# Reading a nanobody interface on dynein light chain

Target, dynein light chain from Eucestoda (possibly a single domain): MNRKDSGSDSDSGMKVNVRSSDMPEAQQKEAAKVIAEALSIHTKETQVAKTIKSHFDEKYGRAWHCIVGKHFAGYVTHEQNTFMHAHIGNVSVMLFKTSS

Starting binder, a 120-residue nanobody (VHH): QVQLQESGGGLVQAGGSLRLSCAASGSDSNVSPSGWYRQAPGKEREQVAGIASNGVTSYADSVKGRFTISRDNDTVYLQMNSLKPEDTAVYYCAALVLTSGDEIYVRYYWGQGTQVTVSS

Predicted starting complex, target first:
């Protein structure tokens, strides 16, 4: 194990724990990146959710929904291949699309 | 391999301006510079400004109205106006790197930093 200036050689990063998803793998990776970006730039969960939803609305069309919190349950109807529920650190994020 | 290069730091009088740049390079096309952080001596590193892939921005309260973050492809900028001695710090840019296989991980990489010194 080598030390590096960034500390990356001893740190595997923050795991994105995908709890449930029917998204294609590429879209799950995109969602994970967008979630991590939103968490890194906002302190308020509503701003995190808005940033994530806005990304998906712009790229894939309306209507996306995003719930962010530490502890919640959800049961939703969604379009096929648009659902992801993931944990990053102590934060849970649920993202999905419905017809607009 | 992600490489981040900050530039634009220096010594400036209070009330002055500086523009920092952060270029991400290397073979990794999934690099996403996400913002600027700073660390003053004896203090913890703090976020100064962030920018999401869709252009949404966020700022620390202490810099709102004075600093502007922007992005052009793989380069992220921080325009710093109306600088104060309290802004003196080493400024770091950060990039998110997504790694995936059976599991998905998110890492932050930091540049070496650029010194900003604001004299009164």

The site combined a target helix, running through K29, K33, A36, E37, S40 and I41, with an N-terminal loop that included G13, M14, K15 and V16. The nanobody's CDR3 lay against both, and its I104 and V106 made backbone hydrogen bonds with target V16 and M14. CDR1, CDR2 and the framework added contacts along the helix.

Residues are numbered sequentially along each chain, without an antibody numbering scheme. Every edit was to the binder, and each mutant was built from and compared with the current lead, initially the starting design. Nothing was measured in a lab: all structures and outcomes were computed.

## Mutant 1

The CDR3 edits L98Q, Y105I and R107S gave much lower predicted affinity. Originally, L98 lay against target K29, Y105 lay against K15, and R107 hydrogen-bonded to the target backbone at S8 and D11. The mutant could not be placed reliably, so the three effects could not be separated.

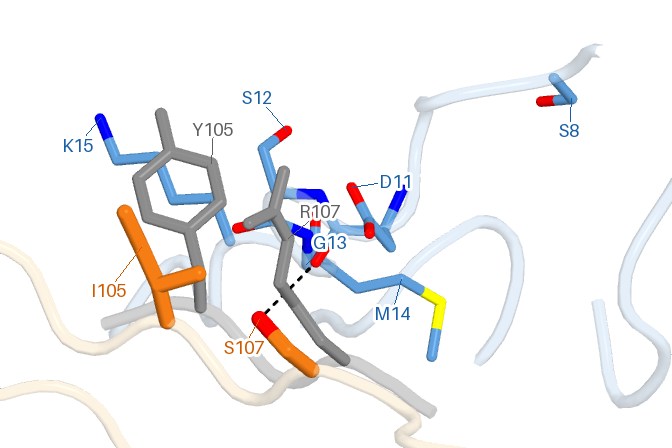
R107S and Y105I near target S8, D11 and K15, with old side chains gray, new ones orange and target residues blue. Dashes in these pictures mark polar contacts in a single prediction; the text follows the consensus of the predictions, so the two can differ.

## Mutant 2

With Y105V and R107T, predicted binding was weaker. V105 touched target G13 instead of K15, while T107 only grazed the loop that arginine had hydrogen-bonded to. Arginine can reach backbone carbonyls that a short threonine cannot, which may explain part of the loss.

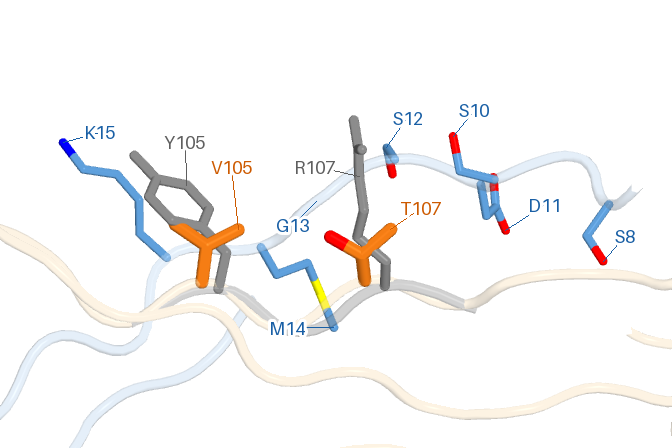
R107T and Y105V beside the target loop from S10 to K15.

## Mutant 3

L98Y alone was expected to reduce affinity sharply. Leucine had rested on target K29, but tyrosine left no dependable model of the complex. A large, rigid ring may simply not fit between CDR3 and the helix here.

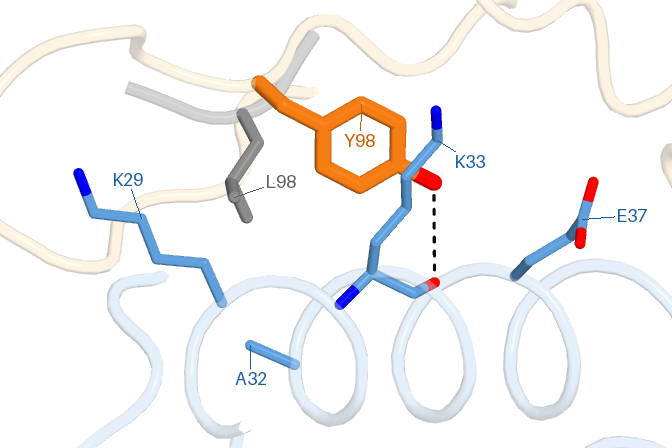
L98Y near target K29, A32 and K33.

## Mutant 4

Y105T was expected to be a weaker binder. Threonine contacted target G13 in place of K15, and binder R107 lost its contact with S12, although I104 gained one with K29. A small polar residue probably could not replace the ring's cover over the lysine's hydrocarbon stem.

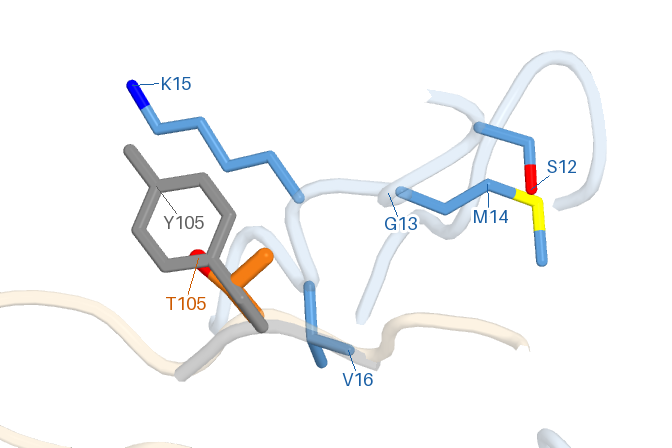
Y105T beside target G13, M14 and K15.

## Mutant 5

Combining L96I, L98V and Y105T left predicted affinity essentially unchanged. I96 kept leucine's contacts with target A36 and E37, V98 extended from K29 to A32 and K33, and T105 again met G13. Since Y105T alone had been unfavorable, the other two edits together apparently offset it. The starting design remained the current lead.

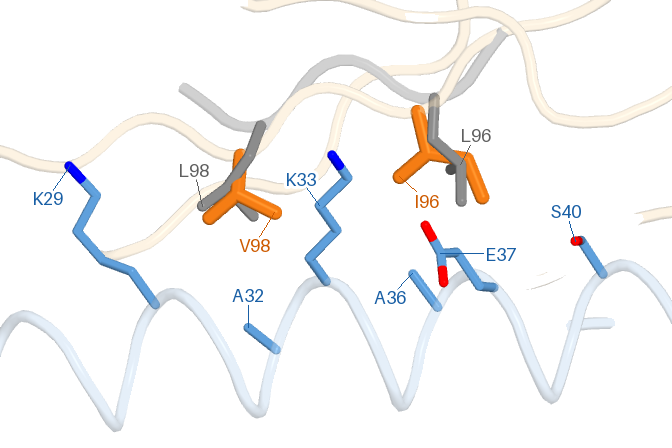
L96I and L98V along the target helix at K29, K33, A36 and E37.

## Mutant 6

V56T in CDR2, with L98V and Y105I, made little difference to predicted binding and was not kept. Position 56 still only brushed target I41, H42 and T51. V98 moved from K29 to K33, and I105 added G13 and M14 to tyrosine's contact with K15, without a net benefit.

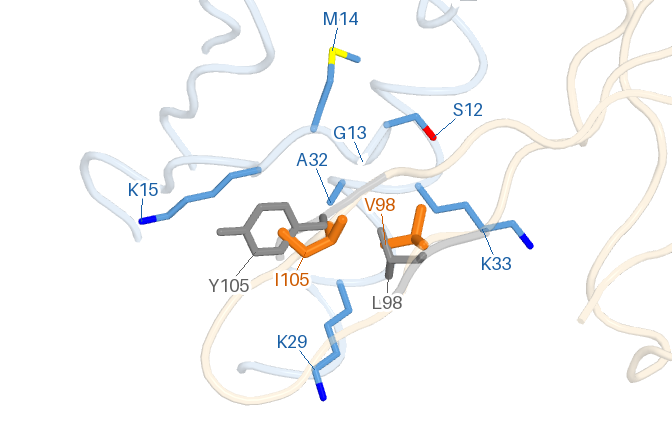
Y105I and L98V near target G13, M14, K15, K29 and K33.

## Mutant 7

For V56T, L98V and S100F, predicted affinity was higher. T56 now settled against target I41 and T51, and V98 against K33. F100 gave up serine's hydrogen bond to target K29 but stayed against that residue, plausibly because an aromatic face suits a lysine's long stem. All three edits were carried into the current lead.

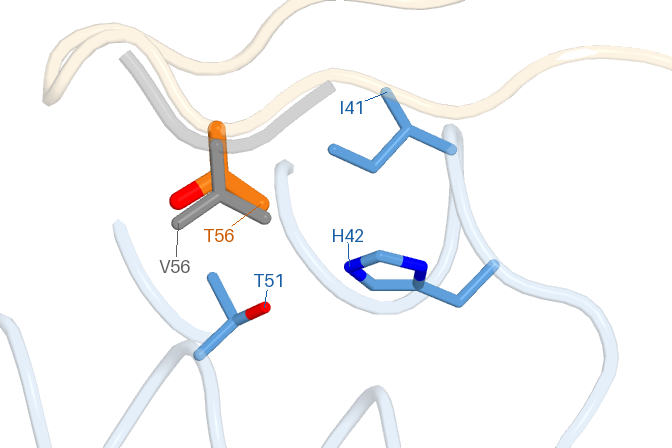
V56T near target I41, H42 and T51.

## Mutant 8

Y105I by itself was expected to enhance affinity, and it was kept. Tyrosine had touched target M14 and K15, whereas isoleucine touched G13 and K15. Binder E103 lost its salt bridge to K15, and framework Q47 gained a hydrogen bond to the target's I41 backbone. Isoleucine may offer a compact hydrophobic shape that still reaches the lysine, as valine and threonine had not.

This design differed from mutant 6 only by S100F, so phenylalanine was also favorable in this background.

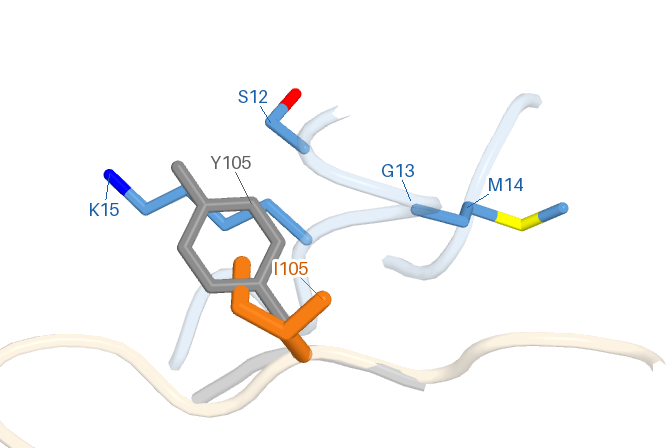
Y105I against target G13, M14 and K15.

## Mutant 9

Predicted binding was stronger with S29P in CDR1 and L96Y in CDR3. Binder position 29 had no lasting target contact before or after. Y96 kept leucine's contacts with target A36 and E37, reached S40 and hydrogen-bonded to E37, using both its ring and its capacity for polar bonding.

The nanobody also shifted. Its Q47 and S58 lost hydrogen bonds to the target backbone, while its S34 bonded to target S40 and its framework Y37 engaged the I41 backbone and T43. Both edits entered the current lead.

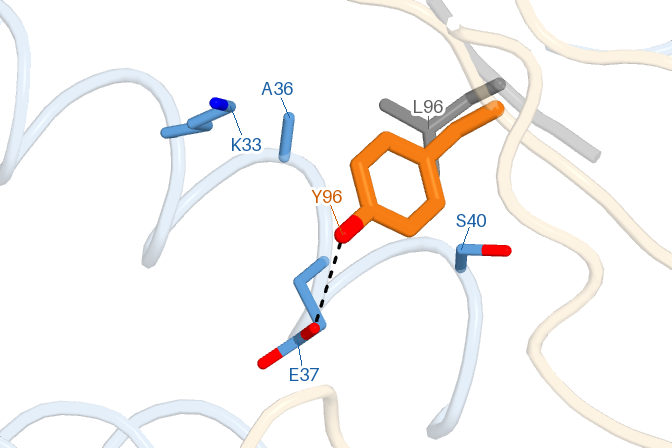
L96Y beside target A36, E37 and S40.

## Mutant 10

S34N in CDR1, together with I105T, made predicted binding far weaker. N34 preserved the hydrogen bond to target S40, but T105 scarcely reached M14 and K15, and binder Y37 lost its hold on I41 and T43. Lost hydrophobic cover at 105 would agree with mutant 4, though S34N may have contributed.

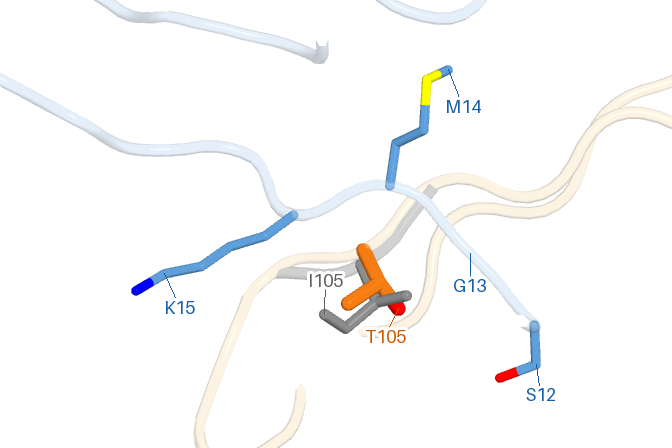
I105T near target G13, M14 and K15.

## Mutant 11

S34N, the CDR2 edit A52M and the reversion Y96L left predicted affinity about level. N34 still bonded to target S40, and L96 gave up the hydrogen bond to E37. Where alanine had made only glancing contact, M52 spread across target E37, A38, I41 and T51, perhaps compensating. The binder shifted, restoring its Q47 and S58 hydrogen bonds at the expense of its Y37 contacts. The current lead stayed.

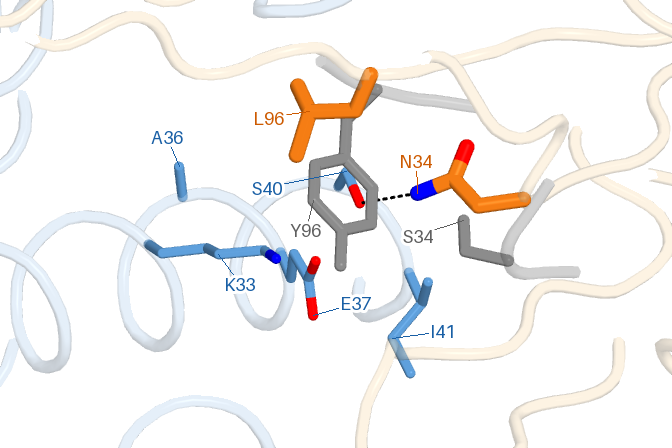
Y96L and S34N near target A36, E37, S40 and I41.

## Mutant 12

S34N and A52M, with Y96 retained, were expected to reduce affinity. N34 held target S40 and M52 contacted E37, I41 and T51, but binder Y108 lost its backbone hydrogen bond to target S6. Only position 96 differed from mutant 11, so the enlarged side chains may have been easier to accommodate alongside leucine than tyrosine.

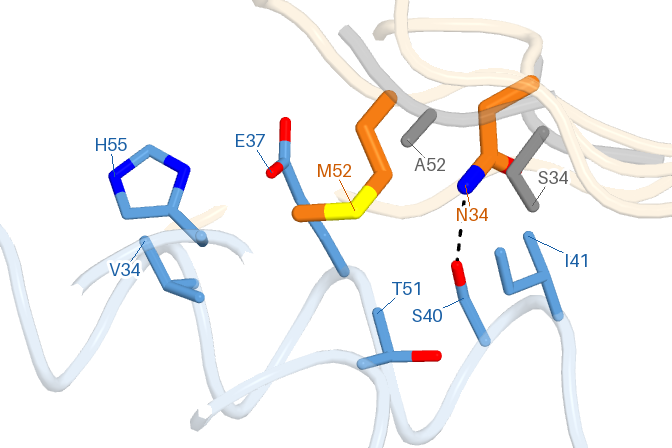
A52M and S34N near target E37, S40, I41 and T51.

## Mutant 13

The combination of S34N, A52M and D102E was also expected to be a weaker binder. N34 and M52 repeated their previous contacts, and CDR3 position 102 had no stable partner as either acid. The nanobody shifted, losing the bonds from its Y37 to target I41 and from its Y108 to S6. Lengthening the acid brought no evident rescue.

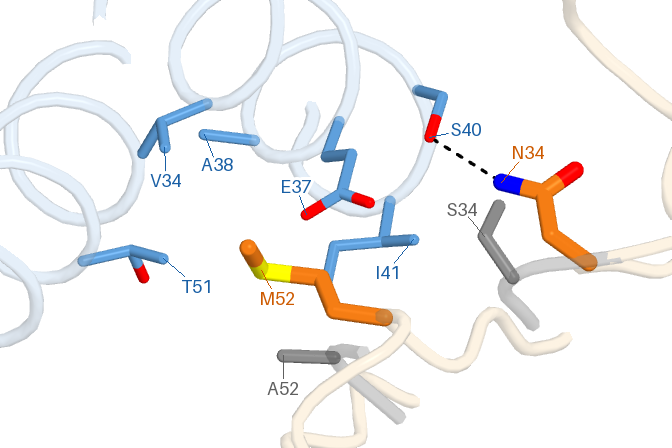
A52M and S34N beside target E37, A38, S40 and I41.

## Mutant 14

Y96L on its own lowered predicted affinity. Leucine kept target A36 and E37 in contact but lost S40 and the hydrogen bond to E37. The binder moved back toward its earlier arrangement, with Q47 and S58 engaged instead of S34 and Y37. Because P29 remained, this isolated a benefit of tyrosine at 96, probably including support for the newer pose.

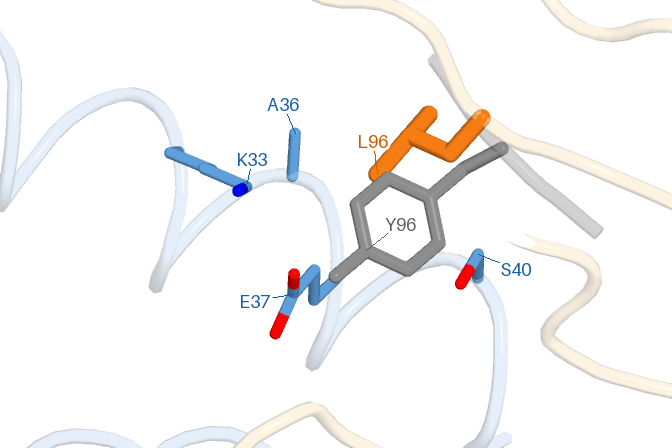
Y96L next to target A36, E37 and S40.

## Mutant 15

Predicted affinity was far lower with A52H, V98Y and I105Y. In the current lead, A52 skimmed target E37 and I41, V98 met K33, and I105 covered G13 to K15. With three rings introduced, no trustworthy pose emerged. Y98 was a likely contributor given mutant 3, but it was not isolated here.

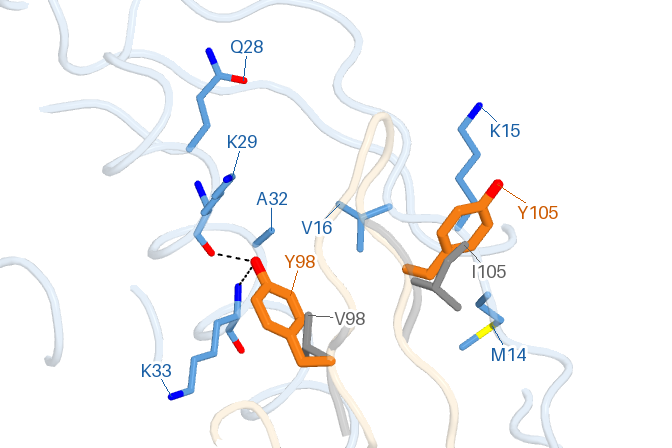
I105Y and V98Y near target M14, K15, K29 and K33.

## Mutant 16

E103R, V106Y and R107N were expected to reduce affinity greatly. Before the edits, E103 lay on target K15, V106 paired with the M14 backbone and touched A36, and R107 bonded to the D11 backbone. The mutant's placement was too uncertain to read. Charge repulsion from K15, crowding near A36 and shorter reach at 107 were all possible causes.

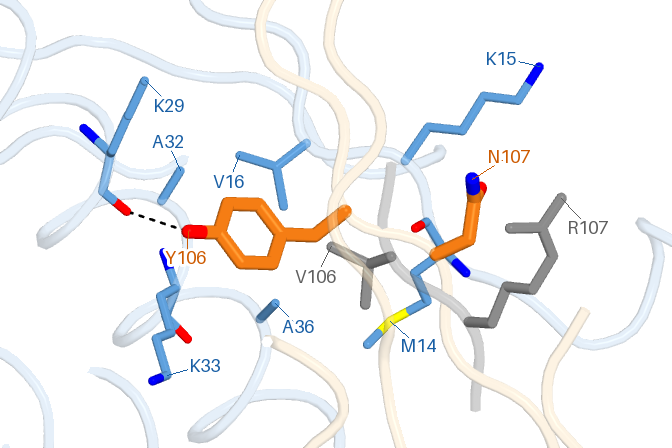
V106Y and R107N near target M14, K15, V16 and A36.

## Mutant 17

S58A in CDR2, with Y108W and Y109H in CDR3, gave much weaker predicted binding. A58 came closer to target H42, and position 109 remained peripheral. Y108 had contacted target M14, A36, L39 and S40 and hydrogen-bonded to S6 and the A36 backbone. W108 touched R3, A36 and S40 with neither bond, and binder Y96 lost its bond to target E37. Tryptophan, bulkier and lacking a hydroxyl, may have fitted poorly, though it was not tried alone.

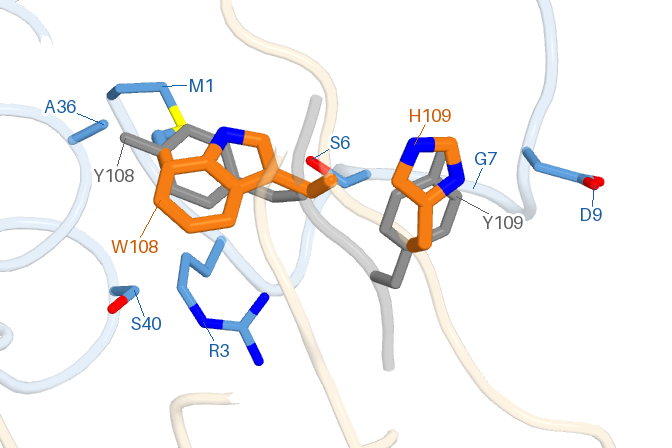
Y108W and Y109H near target R3, S6, A36 and S40.

## Mutant 18

Pairing S34N with Y96L resulted in lower predicted affinity. N34 kept the bond to target S40, but L96 made none to E37, and binder S58 replaced Y37 in bonding to target I41. Mutant 11 differed only by also carrying M52, so methionine helped in this background, presumably through its broader contact with the helix.

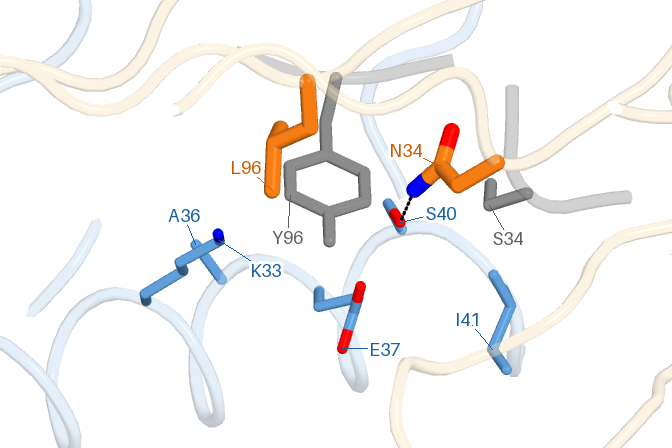
Y96L and S34N beside target A36, E37, S40 and I41.

## Mutant 19

The CDR2 edits S53M and N54W, with Y109L, were expected to make a weaker binder. M53 kept its backbone hydrogen bond to target E37 but lacked serine's side-chain bond. W54 exchanged asparagine's bond to target E58 for a bond and close contact with H55, while L109 had no consistent partner. Small polar groups may suit these two target acids better than bulky ones.

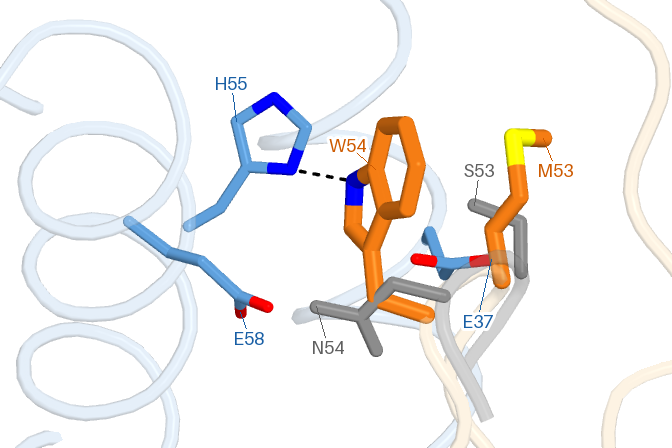
S53M and N54W near target E37, H55 and E58.

## What this target wants from a binder

The best design overall was mutant 9, carrying S29P, V56T, L96Y, L98V, S100F and Y105I. Its predicted binding was far stronger than that of the starting design, and its interface was modelled with confidence.

Final binder: QVQLQESGGGLVQAGGSLRLSCAASGSDPNVSPSGWYRQAPGKEREQVAGIASNGTTSYADSVKGRFTISRDNDTVYLQMNSLKPEDTAVYYCAAYVVTFGDEIIVRYYWGQGTQVTVSS

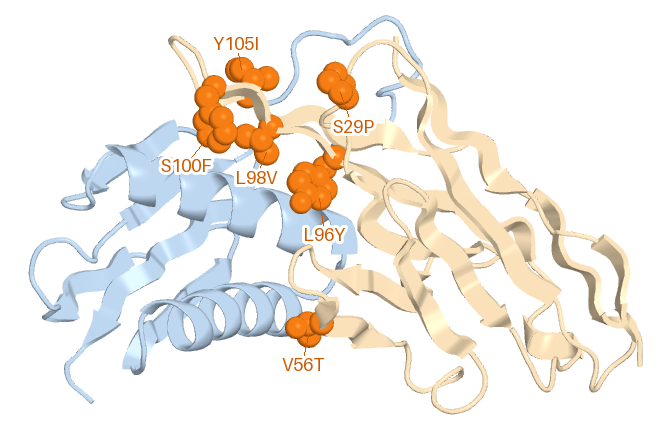
The final complex, with the target pale blue, the binder pale orange and side chains that differ from the start shown as orange spheres.

Along the target helix, the predictions favored a CDR3 with tyrosine at 96 to cover and hydrogen-bond E37, a compact aliphatic residue at 98 beside K33, and phenylalanine at 100 over K29. Along the target loop, they favored isoleucine at 105, between the backbone bonds made by I104 and V106.

The best model also retained binder R107 to reach the target's D11 backbone and Y108 to bridge loop and helix. Its small polar S34, S53 and N54 bonded to target S40, E37 and E58 respectively, and its framework Y37 held the end of the helix. Support for these residues was less direct, since none was edited alone.

The predictions argued most clearly against tyrosine at 98 and threonine at 105. Shortening R107 or enlarging Y108 also fared badly, though only in combinations. Extra bulk at 34 and 52 depended on the residue at 96 and never surpassed the current lead, so the predictions favored side chains that fitted together over simply adding contacts.